Client: The target is a predicted peroxiredoxin from Hyphomicrobiales: MHFAISATYGPTDPTRAMLPFIFATSAVQSGDSVTLMLFADAVFTAIEGVGAKLVPVGPPNRYEEIAAHPNVTLMVCKPCVEARGLAASALDKRVKLAGMNEFHAAAKQPDSRVVNF

The starting nanobody, numbered sequentially, is: QVQLQESGGGLVQAGGSLRLSCAASGHVPALNKVGWFRQAPGKEREFVGAINLDSGGTSYADSVKDRFTISRDNAKNTVYLEMNNLKPEDTAVYYCAAGRDYDKDLSDEENVDYWGQGTQVTVSS

Consultant: All the structures and binding effects here are computed, not measured.

Client: The binder's D103, in CDR3, packs against target K78 and forms a salt bridge with it. Does D103Y compromise recognition of the target?

Consultant: Yes, predicted recognition is compromised, and the nanobody has no reliable placement. Losing the charge pair may matter, or tyrosine may fit poorly among these neighbours.

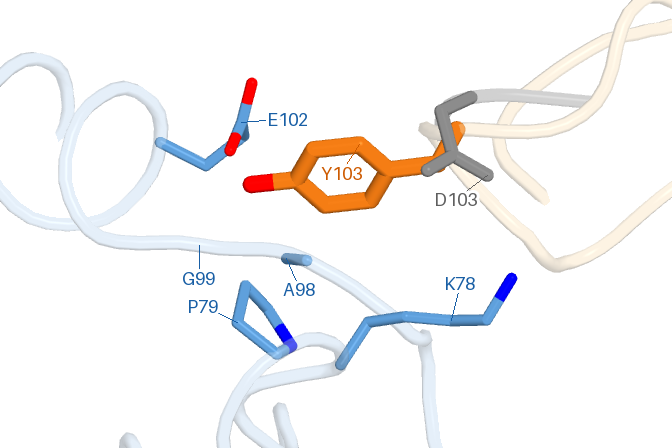
D103Y near target K78, P79 and E102, with the old side chain gray, the new one orange and the target's residues blue. Each close-up shows one of several predicted models, with close polar atoms joined by dashes; the discussion ignores those that don't recur across predictions.

Client: Our D101, also in CDR3, pairs with K78 too and rests on target L97. Any binding benefit from D101S?

Consultant: No predicted benefit, no harm. Serine hydrogen-bonds to K78 and still touches L97, which probably compensates for the salt bridge. We keep D101.

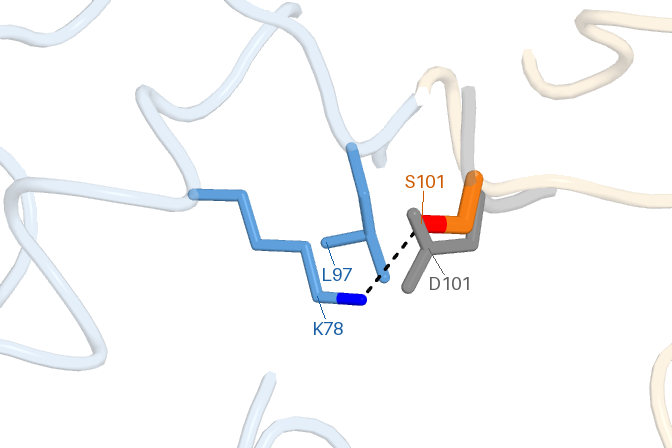
D101S beside target K78 and L97.

Client: The next step pairs D103Q with Y114L, replacing a K78 salt bridge and a CDR3 hydrogen bond to the backbone of target K93. Is that favourable for binding?

Consultant: No, it is predicted to be unfavourable, and the binding mode becomes uncertain. Glutamine lacks the charge and leucine the hydroxyl, but I can't divide the blame.

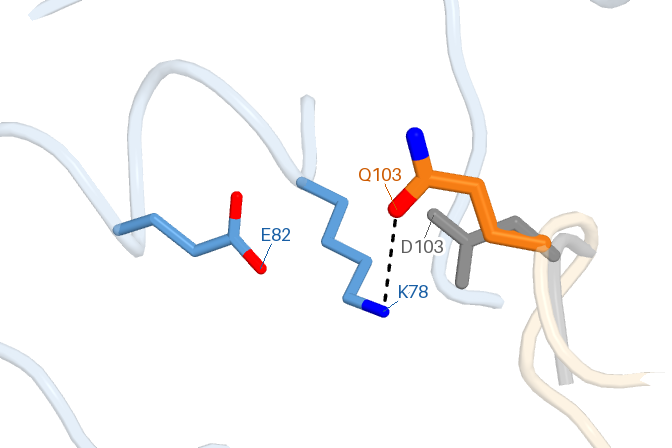
D103Q with target K78 and E82.

Client: In CDR1, our P29 lies against target P70. Say we engineer in P29N. Gain, loss, or no real change?

Consultant: A predicted gain, making this the best design so far. Asparagine hydrogen-bonds to the backbone of target P70 and V72 and packs against T73. Proline has no such donors, and the new bonds apparently outweigh those our H27 loses to the backbone of target A67 and R94.

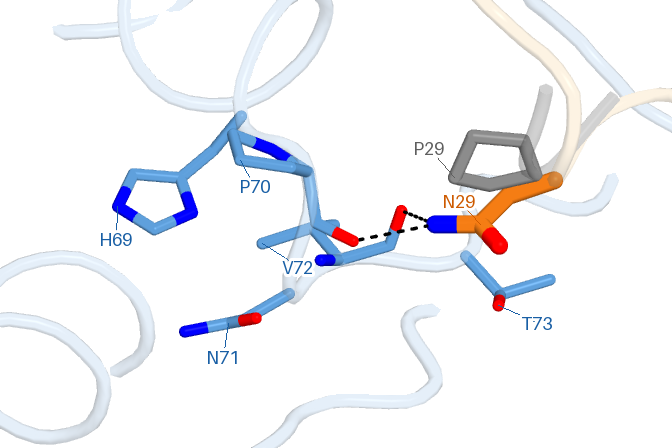
P29N alongside target H69 through T73.

Client: Our CDR3 residue Y102 contacts target K78, A98, G99 and E102, with a backbone-to-backbone bond to L97. Does Y102L, together with D103N at the K78 salt bridge, weaken the interaction?

Consultant: Yes, the predicted interaction is far weaker, with no dependable pose. Ring contacts and a charge disappear together, and either loss could contribute.

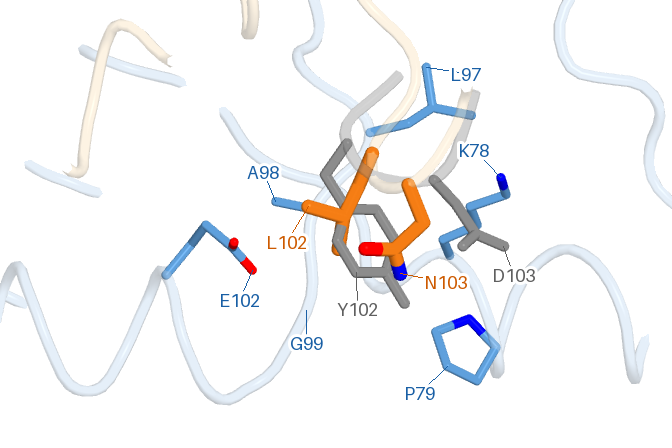
Y102L and D103N near target K78, L97, A98 and E102.

Client: Does Y114K, replacing our hydrogen-bond donor to the target's K93 backbone, compromise recognition?

Consultant: No, predicted recognition is essentially unaffected. The lysine makes no lasting target contact, so that bond looks dispensable. The best design so far keeps Y114.

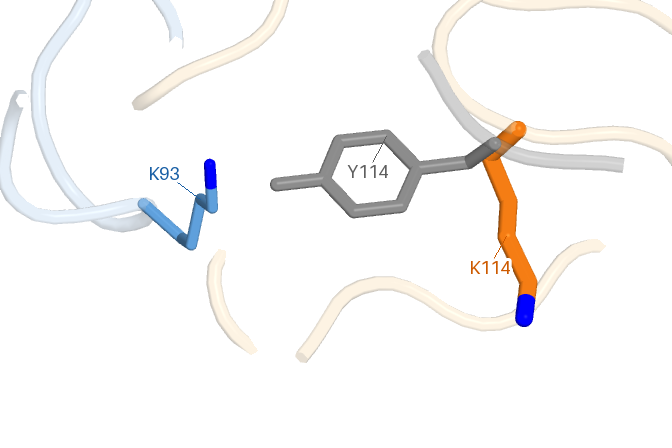
Y114K near target K93.

Client: In CDR2, our D54 forms a salt bridge with target K96 but sits near the like-charged target E102. Any benefit from D54E?

Consultant: None. In this design it's a predicted liability. Glutamate keeps the salt bridge and is no longer close to E102, so the contacts don't explain the loss.

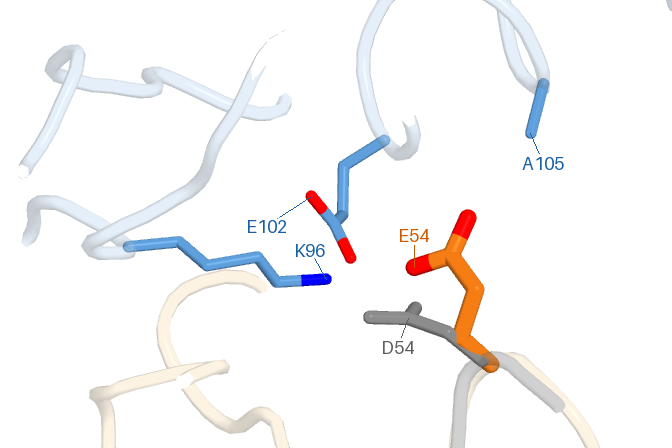
D54E with target K96, E102 and A105.

Client: Our CDR3 residue R100 hydrogen-bonds to the backbone of target A88, D92 and V95, packs on K93 and L97, and pairs backbones with L97. Is R100I favourable, alongside Y114F at the K93 bond?

Consultant: No, strongly unfavourable in the prediction, with no trustworthy placement. Neither new side chain can donate hydrogen bonds. Since Y114 tolerates lysine, I suspect mainly the missing arginine, though this step doesn't isolate it.

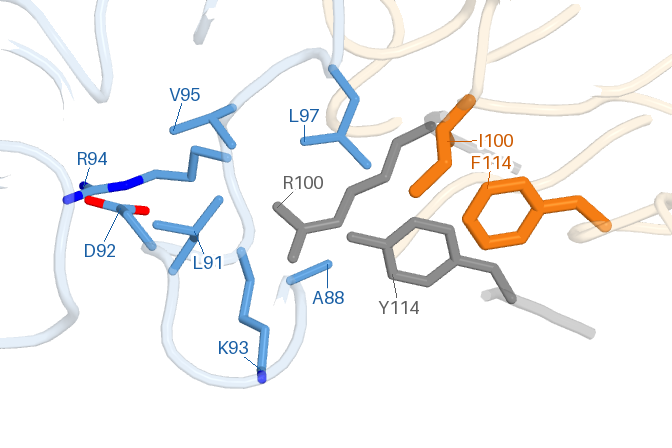
R100I and Y114F with target A88, D92, K93, V95 and L97.

Client: Say we put R100H into that backbone-binding site, with D101E at the contact with K78 and L97. Gain, loss, or no real change?

Consultant: A predicted loss. Glutamate preserves both contacts, but histidine only grazes target V95, K96 and L97. It is probably too short to reach arginine's partners.

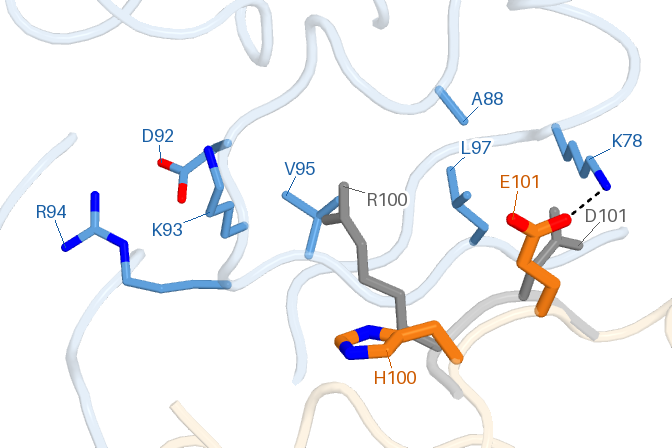
R100H and D101E near target K78, D92, V95 and L97.

Client: Our N29 holds the backbone of target P70 and V72, and our A30 rests on target R94. Does N29R with A30S weaken the interaction?

Consultant: Yes, it weakens the modelled interaction and leaves the pose unresolved. Arginine may be too long for asparagine's short-range bonds, although serine could also contribute.

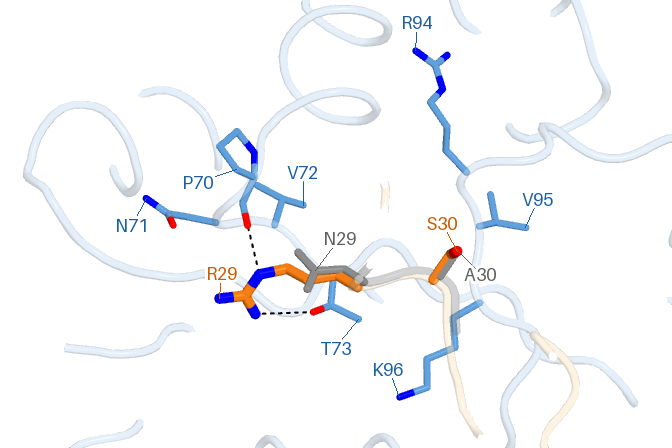
N29R and A30S with target P70, V72, T73 and R94.

Client: Does R100K alone, keeping a positive charge by the backbone of target A88, D92 and V95, compromise recognition?

Consultant: Yes, predicted recognition suffers. Lysine merely brushes K93 and L97, and our Y102 loses its backbone bond to L97. Charge seems insufficient: arginine's flat guanidinium group can bond to several carbonyls at once.

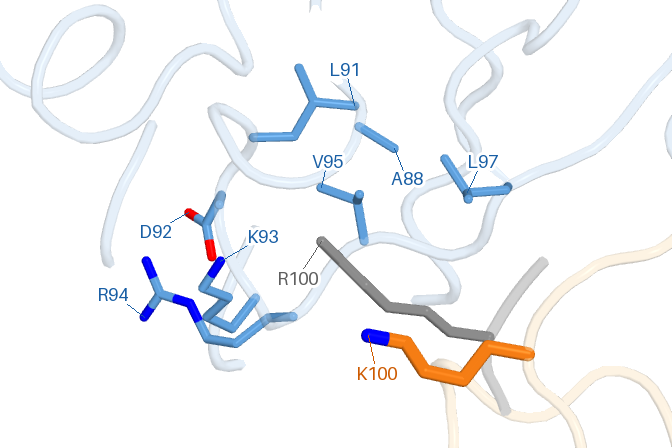
R100K with target A88, D92, V95 and L97.

Client: Our Y102 spans target K78, A98, G99 and E102, while D103 pairs with K78. Any benefit from Y102T with D103F?

Consultant: Yes, a predicted benefit, and both join P29N in the best design so far. Threonine retains the L97 backbone bond, touches A98 and hydrogen-bonds to target E102. Phenylalanine covers K78, P79, A98 and G99. The smaller residue at 102 may free room for a ring at 103, which could explain why D103Y fares poorly beside Y102. Neither substitution is tested alone.

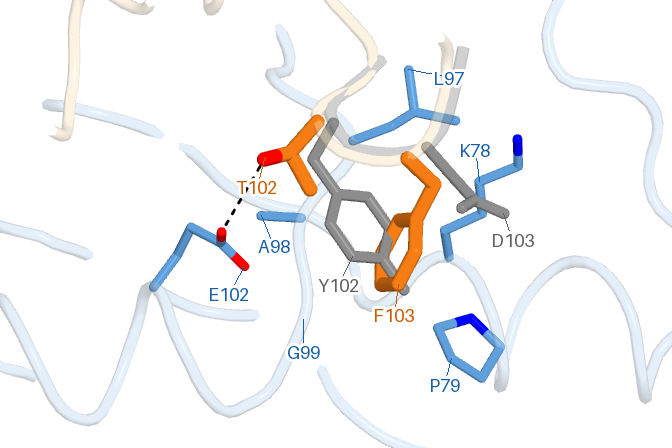
Y102T and D103F with target K78, P79, A98, G99 and E102.

Client: Our N32, in CDR1, hardly reaches target K96, D54's salt-bridge partner. Is N32A with D54E favourable?

Consultant: Yes, favourable as modelled, so both carry forward. Alanine packs against K96, while glutamate keeps the bridge and packs against K96 and target E102. Our R100 loses its A88 bond. Since D54E alone hurts the earlier design, its effect may depend on the smaller residue at 32 or the altered CDR3, or N32A may supply the gain.

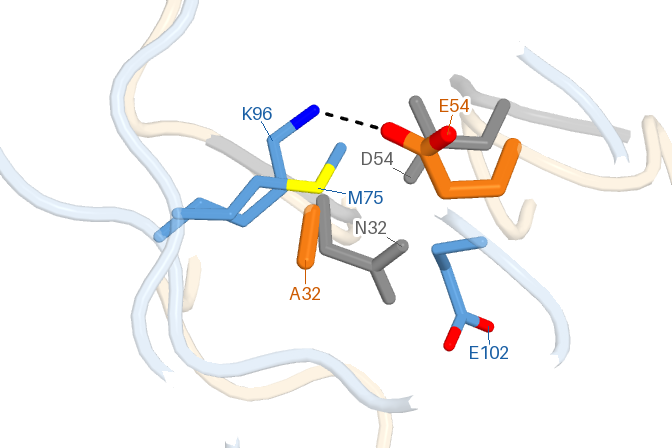
N32A and D54E near target M75, K96 and E102.

Client: Say we introduce N29T and D101Y, where our residues hold the target's P70 and V72 backbone and its K78 and L97. Gain, loss, or no real change?

Consultant: A large predicted loss, with no convincing pose. Threonine may miss the amide's bonds, and tyrosine may crowd K78. I can't separate the two.

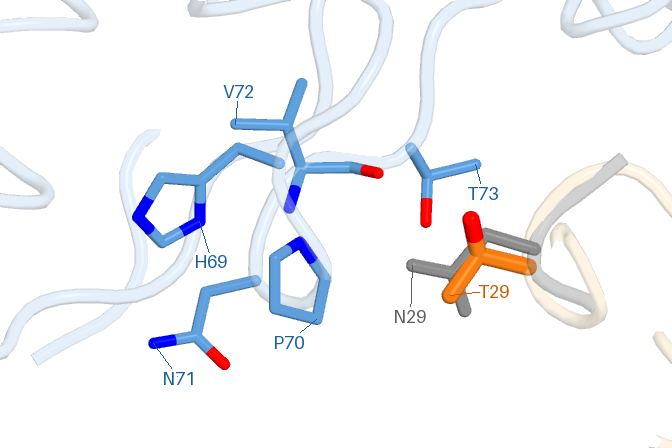
N29T by target H69 through T73, with the variant laid onto the earlier design's pose.

Client: Our D101 pairs with target K78, and F103 covers K78, P79, A98 and G99. Does D101T with F103T weaken the interaction?

Consultant: Yes, greatly, in the prediction. T101 still packs on K78 and L97 but has no salt bridge, and T103 scarcely meets K78. Since D101S is tolerated in the starting design, the missing ring is the likelier cause, though both may count.

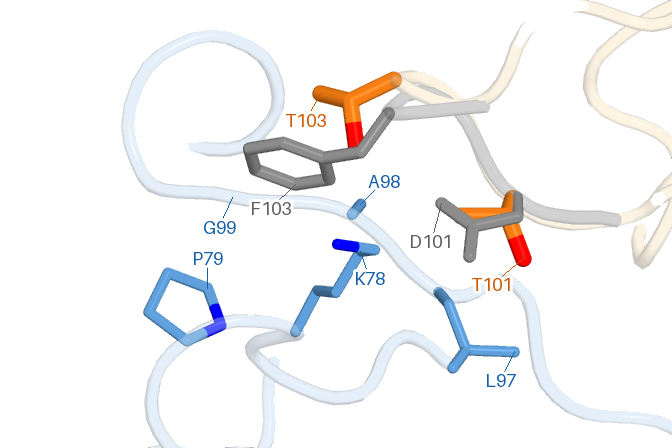
D101T and F103T with target K78, P79, L97, A98 and G99.

Client: Which design is best overall?

Consultant: The one with P29N, N32A, D54E, Y102T and D103F. It is predicted to bind far better than the starting nanobody, with a confidently modelled interface: QVQLQESGGGLVQAGGSLRLSCAASGHVNALAKVGWFRQAPGKEREFVGAINLESGGTSYADSVKDRFTISRDNAKNTVYLEMNNLKPEDTAVYYCAAGRDTFKDLSDEENVDYWGQGTQVTVSS

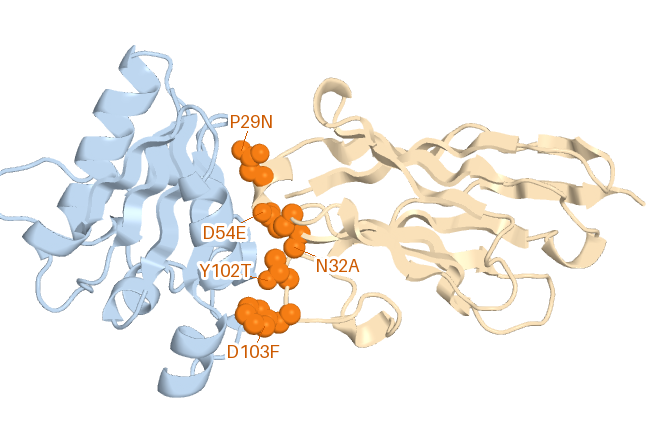
The final complex, with the target pale blue, the binder pale orange and side chains that differ from the start as orange spheres.

Client: What does this target want from a binder?

Consultant: The predictions favour hydrogen bonds to its exposed backbone: asparagine at binder position 29 for P70 and V72, arginine at 100 for the D92 to V95 loop, and main-chain bonds from 31 to K96 and from 100 and 102 to L97.

They favour threonine at 102 together with phenylalanine at 103, covering the target's K78, P79, A98 and G99. Target K96 suits alanine at 32 combined with glutamate at 54. Aspartate at 101 pairs with K78, although serine serves in the starting design, and 114 seems to matter little.

They argue against replacing R100, even with lysine, against giving up N29, and against changing 103 while tyrosine remains at 102. Judge neighbouring substitutions together, since one that hurts alone can belong to a better combination.